# Editing a minibinder against a Ciceribacter BON domain protein

The target is a BON domain-containing protein from Ciceribacter.

Target sequence: MPAERNAGTRSGDSREKTRDDALIADQVAAQLEQNPFLDPRSVSVSVEHRRVVLAGVVDTPEASLRAERDALSIEGVYACENRLEVGASESGRLRDG

Starting minibinder: SSRAKEIAKKLGIDEEDLEIIVRNAATKNVLEGGLSTKEIVELAVEDIKEKFPDAKFDDVEELKEYARETAKEIAKIVGWKWNEEDLN

Computed backbone of the complex, before any changes:
């Protein structure tokens, strides 16, 4: 089991944190593609400062929780803010723009 | 909630941050097949100390009760049954 511990990493280098965020976003997206509870095309992933934000629409509350679990399973994730809405796809009409 | 707001105030962190930290800890614990308030609190405390090193932990009993409530909500969502003995 490859365990990489960065104990004592105290660098405030924002470049390194930005690279980590991009890697986290890719890994979360890949994990969501393997999730049988949801359509990954309905979920948007953004990451900033190792904080994952999930947005979009899923069919069930369980799908929402399992998407959050997927994000939390990725190494380096500090938190997942779950903004997914649970709803029937047909009731998700676009707002008046 | 008012419970999360009071706990966050005592810890010296934002209410939203506390809610996210506890929800994330509870979601991980419940979906992994475990339901342990103690483990949820341990995960949440470690996370808070890492992110907010000045946080004050004078009394964790309110945090434990909030974690228990959060775990019950998540368990209901996934249809998982529990006994009060499981949530000690």
């Amino acid at each position: 089991m490859p365990a990489e511990r960065n104990a004592g990493t105290r660098s405030g280098d924002s470049r390194e944190k930005t690279r980590d965020d991009a890697l986290i976003a890719d890994q979360v997206a890949a994990q969501l593609e393997q999730n049988p509870f949801l359509d990954p095309r309905s979920v948007s992933v953004s990451v900033e400062h190792r904080r994952v934000v999930l947005a979009g629409v899923v069919d069930t509350p369980e799908a929402s929780l399992r998407a959050e679990r997927d994000a939390l399973s990725i190494e380096g994730v500090y938190a997942c803010e779950n903004r997914l809405e649970v709803g029937a796809s047909e009731s998700g009409r676009l707002r008046d723009g | 909630s008012s419970r999360a707001k009071e706990i966050a105030k005592k810890l010296g962190i934002d209410e939203e941050d506390l809610e996210i930290i506890v929800r994330n800890a509870a979601t991980k614990n419940v979906l992994e097949g475990g339901l342990s308030t103690k483990e949820i609190v341990e995960l949440a405390v470690e996370d808070i100390k890492e992110k907010f090193p000045d946080a004050k932990f004078d009394d964790v009993e309110e945090l434990k009760e909030y974690a228990r409530e959060t775990a019950k909500e998540i368990a209901k969502i996934v249809g998982w049954k529990w006994n009060e003995e499981d949530l000690n």

Nothing here has been measured at the bench: the structures and all effects on binding are computed predictions.

## Around the target's Glu62 and Glu68

The first mutant changes binder Glu19 to Lys, at a spot on the second helix with no steady target contact. With this edit, the predicted verdict is improved binding, and the mutant becomes the current lead. Lys19 makes no steady contact either, so contacts don't explain the gain.

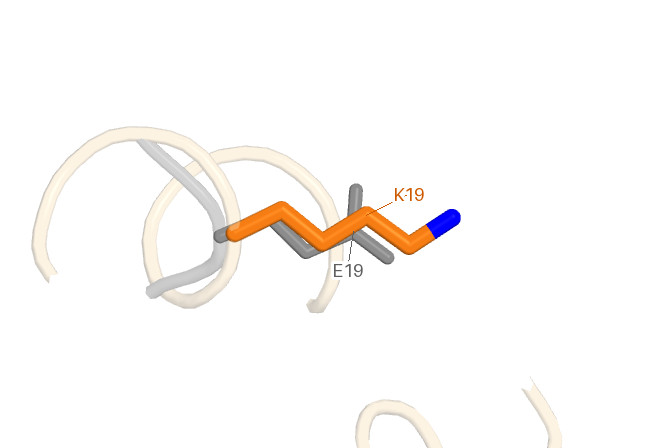
Glu19 to Lys, with the old side chain gray and the new one orange; target residues, blue in close-ups, are too distant to appear here. Dashes in these pictures mark polar contacts in a single prediction; the text goes by what most predictions agree on, which may be fewer bonds.

Next comes Val78 to Lys in the binder's fourth helix, where the valine rests against target Glu62. The binder is now predicted to bind far less readily. It has no reliable modelled position on the target. Lysine could in principle pair with glutamate, but this spot may need a compact, nonpolar side chain.

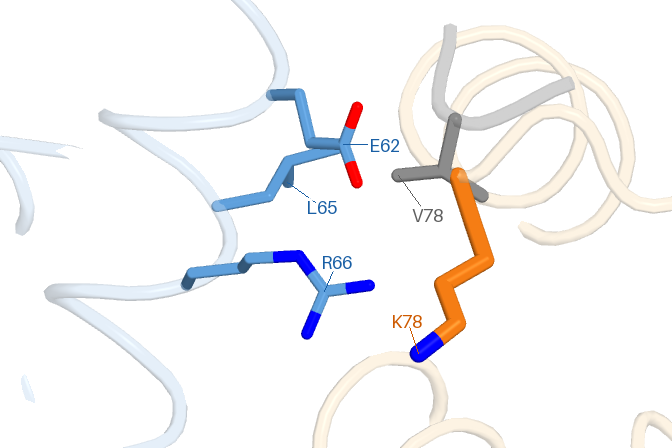
Val78 to Lys, laid onto the earlier design's pose beside target Glu62, Leu65 and Arg66.

Binder Arg23 to Gly removes a side chain that lies against target Glu68 and forms a salt bridge with it. This mutant shows much poorer predicted binding. No convincing bound arrangement emerges, perhaps because glycine both gives up the charge pair and makes the helix more flexible.

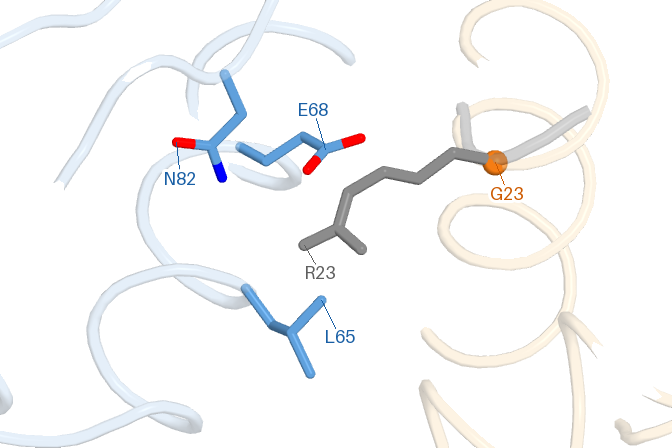
Arg23 to Gly, overlaid on the earlier pose with target Leu65, Glu68 and Asn82.

Two binder edits come together: Thr27 to Gln and Lys51 to Trp. The threonine touches target Glu68, and the lysine, on the third helix, touches target Tyr78. The complex is expected to be far looser than with the current lead. Its geometry is uncertain; either larger side chain could be a poor fit.

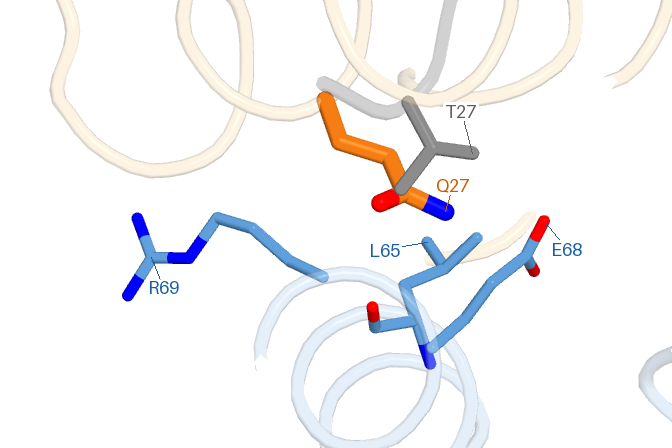
Thr27 to Gln, near target Leu65, Glu68 and Arg69.

Another mutant pairs Asn24 to Ser with Thr27 to Ala. Binder Asn24 hydrogen-bonds to target Glu68 and the backbone of Cys80 while nestling against Leu72 and Cys80; Thr27 also touches Glu68. If both edits go in, the prediction is impaired binding. The binder cannot be placed with confidence, and the shorter side chains may fail to reach their partners.

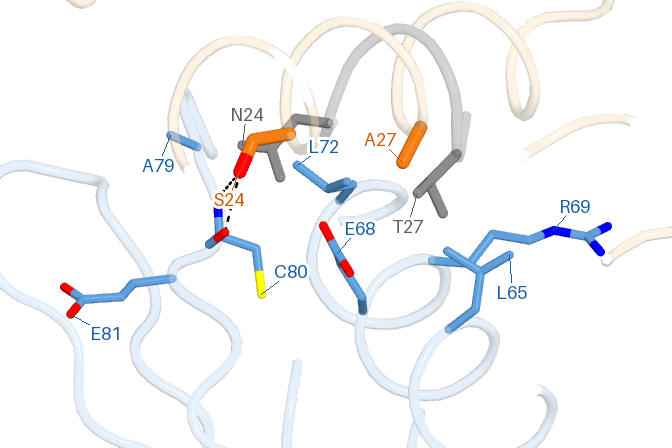
Asn24 to Ser and Thr27 to Ala, with target residues including Glu68, Leu72 and Cys80.

## Facing the target's Glu68 and Tyr78

Binder Arg23 to Lys, at the salt bridge to target Glu68, arrives with Lys51 to Phe, beside target Tyr78. So edited, the binder is predicted to bind far more readily and becomes the current lead. Lys23 keeps the bridge and the close fit with Glu68, Phe51 lies against Tyr78, and binder Thr27 gains a hydrogen bond to Glu68. This mutant alone cannot tell us which edit matters.

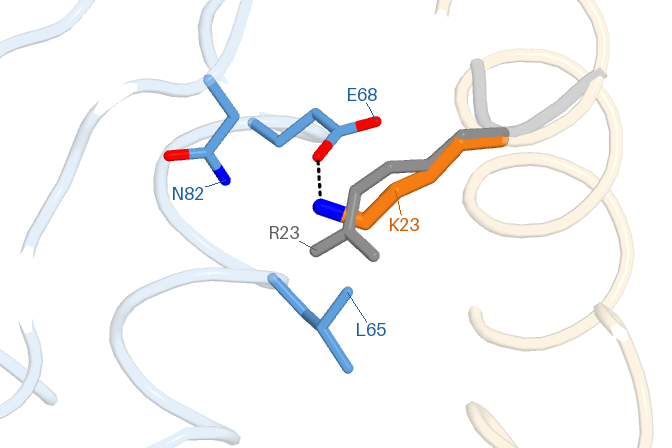
Arg23 to Lys, among target Leu65, Glu68 and Asn82.

Binder Lys23 to Arg reverses just the edit facing target Glu68. The mutant shows much poorer computed binding. Arginine still makes the salt bridge but no longer sits snugly against Glu68, and binder Ile77 loses a contact with target Glu62. Charge alone seems insufficient: lysine's small amino tip may fit better than arginine's broad guanidinium group.

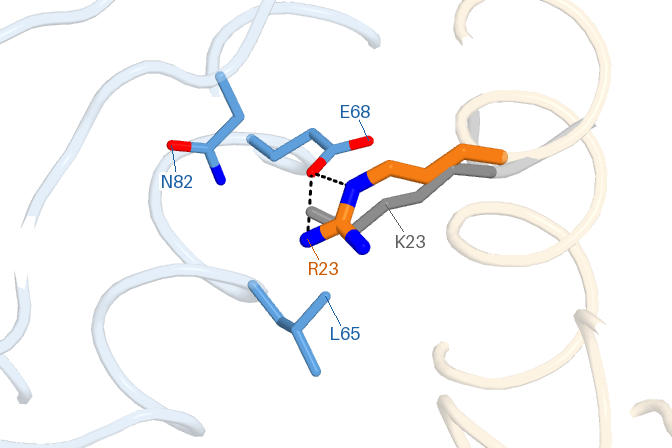
Lys23 to Arg, among target Leu65, Glu68 and Asn82.

The same Lys23 to Arg edit, opposite target Glu68, now comes with Ile21 to Leu, at a binder position lacking steady contact. The modelled complex is likely looser than with the current lead. Arg23 again keeps only the bridge, and Ile77 again loses target Glu62, while Leu21 grazes target Tyr78 and Ala79. The setback is smaller than with arginine alone, which suggests that leucine helps.

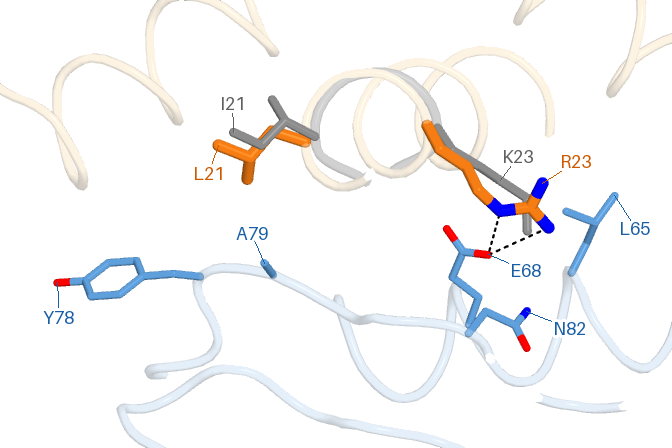
Lys23 to Arg and Ile21 to Leu, with target residues including Glu68, Tyr78 and Ala79.

## From the target's Arg69 to its loop and strands

Binder Glu32 to Gln neutralizes the salt-bridge partner of target Arg69. With this edit, the predicted verdict is a large impairment. Gln32 has no steady contact, and the binder also loses Asp17's bridge to target Arg51, Ile20's contact with target Glu81 and Lys23's close fit against target Glu68. Since glutamine is about the size of glutamate, the charge probably helps seat the whole helix.

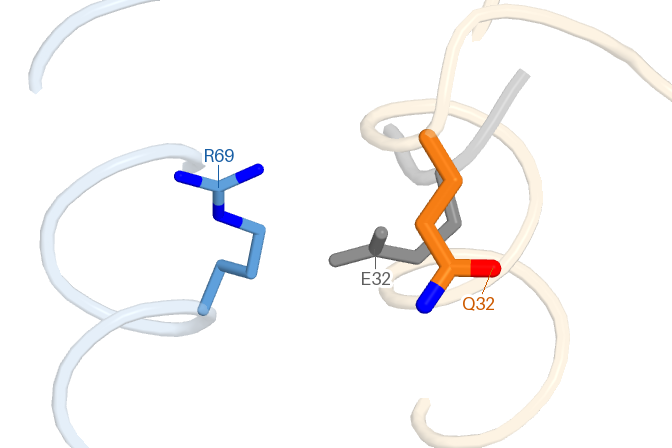
Glu32 to Gln, opposite target Arg69.

The next mutant combines Ile21 to Leu, Phe51 to Lys and, in a binder loop, Lys81 to Glu. Of the old residues, only Phe51 steadily touches the target, at Tyr78. The binder is now expected to bind more readily, and all three edits enter the current lead. Lys51 lies against Tyr78 and hydrogen-bonds to its backbone, which a phenylalanine side chain cannot do. Leu21 brushes target Tyr78 and Ala79, while binder Glu81 finds no steady partner. The added contacts may help, but no edit can take sole credit.

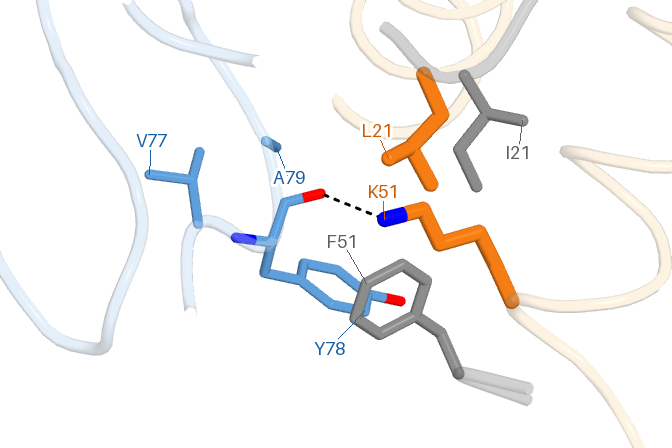
Phe51 to Lys and Ile21 to Leu near target Val77, Tyr78 and Ala79, with the old binder laid onto the new pose.

Asp17 to Gln, Thr27 to Asn and Ile77 to Lys are spread across the binder. Asp17 pairs with target Arg51, Thr27 touches target Leu65 and Glu68, and Ile77 rests on target Pro61 and Leu65. This mutant shows far poorer predicted binding. It has no dependable pose; losing a salt bridge and putting a charge on a nonpolar patch are both plausible causes.

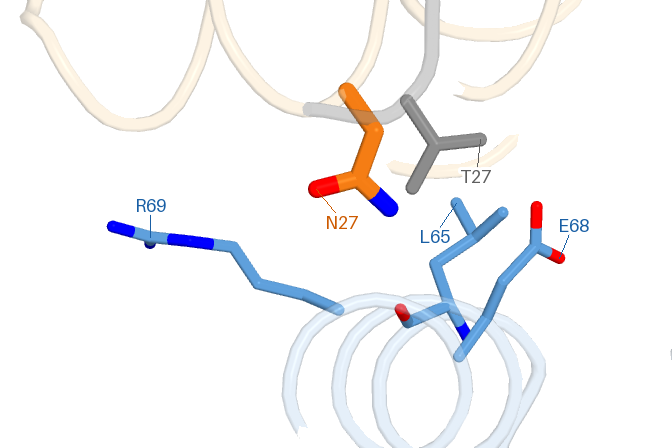
Thr27 to Asn, overlaid on the earlier pose with target Leu65, Glu68 and Arg69.

Binder Ile20 to Phe enlarges the residue that sits against Glu81 on a target strand. The complex is predicted to be much looser than with the current lead. The ring meets target Arg51 and Ala79 instead, suggesting that it cannot settle where isoleucine does.

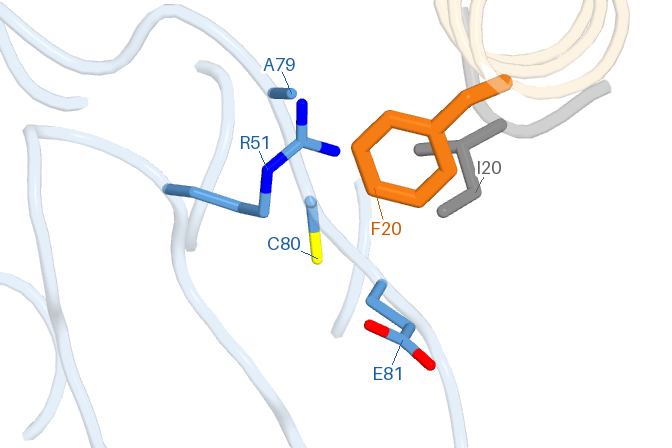
Ile20 to Phe, beside target Arg51, Ala79, Cys80 and Glu81.

Ile20 to Phe returns with Asn24 to Ser, altering the binder's contact with target Glu81 and its hydrogen bonds to target Glu68 and Cys80. If both are introduced, the forecast is severely impaired binding. No trustworthy pose emerges. Phe20 is already costly alone, so serine's share is unclear.

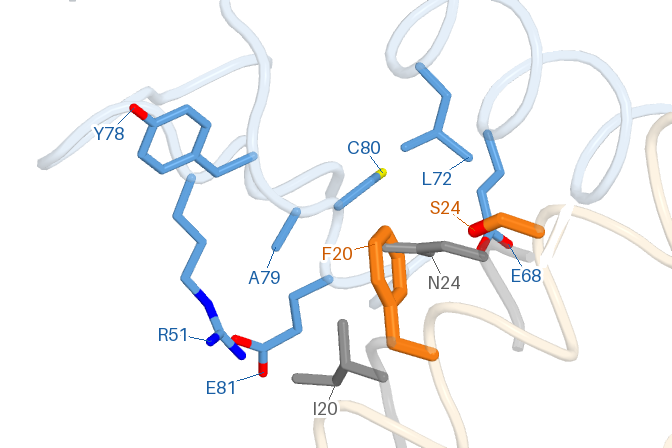
Ile20 to Phe and Asn24 to Ser, with target residues including Arg51, Glu68, Cys80 and Glu81.

## Along the target's helical face

Binder Lys23 to Gly and Asn24 to Ser replace neighbours that both engage target Glu68, by a salt bridge and a hydrogen bond respectively. The binder is now predicted to bind much less readily. Its placement is unresolved, plausibly because glycine and serine offer less reach and less helix stability.

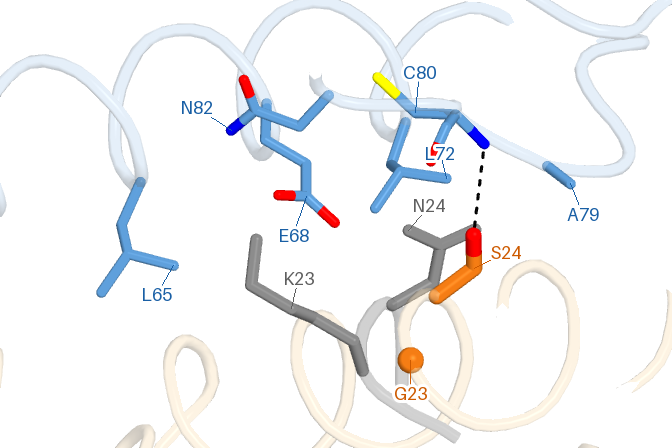
Asn24 to Ser and Lys23 to Gly, with target residues including Glu68, Leu72 and Cys80.

On the binder's fourth helix, Lys76 to His accompanies Ile77 to Trp. Lys76 has no steady partner, while Ile77 touches target Pro61 and Leu65. The mutant shows poorer modelled binding. Yet Trp77 keeps both partners and adds target Ser64 and Val86, and binder Lys28 and Val78 gain contacts with target Leu72 and Leu65 respectively. His76 remains unengaged. These contacts don't explain the decline, a reminder that touching more of the target need not help.

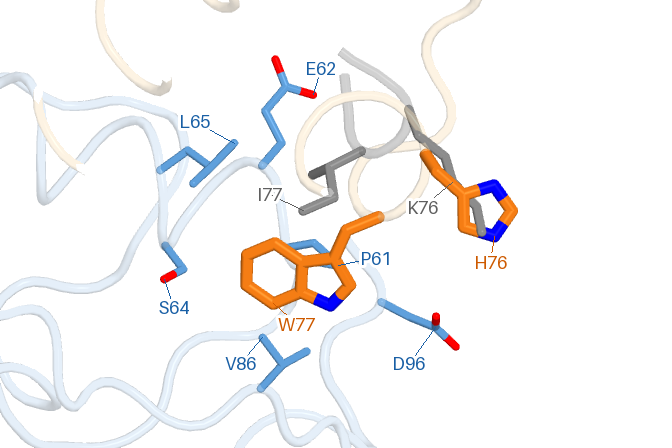
Ile77 to Trp and Lys76 to His, with target residues including Pro61, Ser64, Leu65 and Val86.

Lys23 to Gly, Asn24 to Ser and Thr27 to Ala shrink the binder side chains gathered around target Glu68. The complex is expected to be far looser than with the current lead. No reliable bound structure emerges, probably because little is left to hold that glutamate.

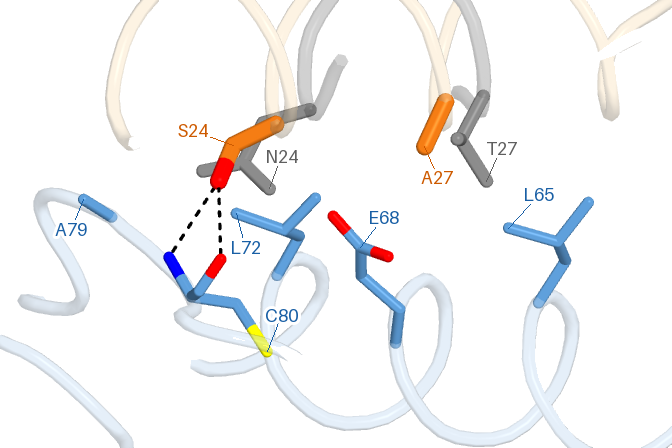
Asn24 to Ser and Thr27 to Ala, with target residues including Leu65, Glu68, Leu72 and Cys80.

## The interface as a whole

The best design carries Glu19 to Lys, Ile21 to Leu, Arg23 to Lys and Lys81 to Glu, with position 51 back at its original lysine. It is predicted to bind far better than the starting design, through a confidently modelled interface.

Final sequence: SSRAKEIAKKLGIDEEDLKILVKNAATKNVLEGGLSTKEIVELAVEDIKEKFPDAKFDDVEELKEYARETAKEIAKIVGWEWNEEDLN

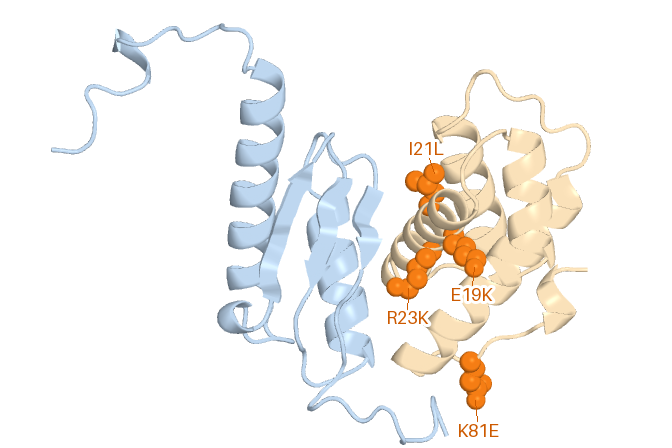
The final complex, with the target pale blue, the binder pale orange and side chains that differ from the start as orange spheres.

The predictions favor a binder whose second helix surrounds target Glu68 with a lysine at 23, a hydrogen-bonding asparagine at 24 that also reaches the target's Cys80 backbone, and a threonine at 27. Acidic residues flank this cluster: Glu32 pairs with target Arg69, and Asp17 with target Arg51. Binder Lys51 adds a hydrogen bond to the backbone of target Tyr78.

Moderately sized aliphatic side chains supply the rest. Binder Ile20 meets target Glu81, while binder Leu31, Ile74, Ile77 and Val78 cover the target's helical surface around Pro61, Glu62 and Leu65. The evidence is firmest at binder positions 20, 23, 32 and 78, each edited alone; 17, 24, 27, 51 and 77 change only in combinations, and 31 and 74 are untested.

The predictions argue against arginine or glycine at 23, a neutral glutamine at 32, phenylalanine at 20 and lysine at 78. More tentatively, they disfavor shortening Asn24, replacing Thr27, or putting charge or bulk at 77.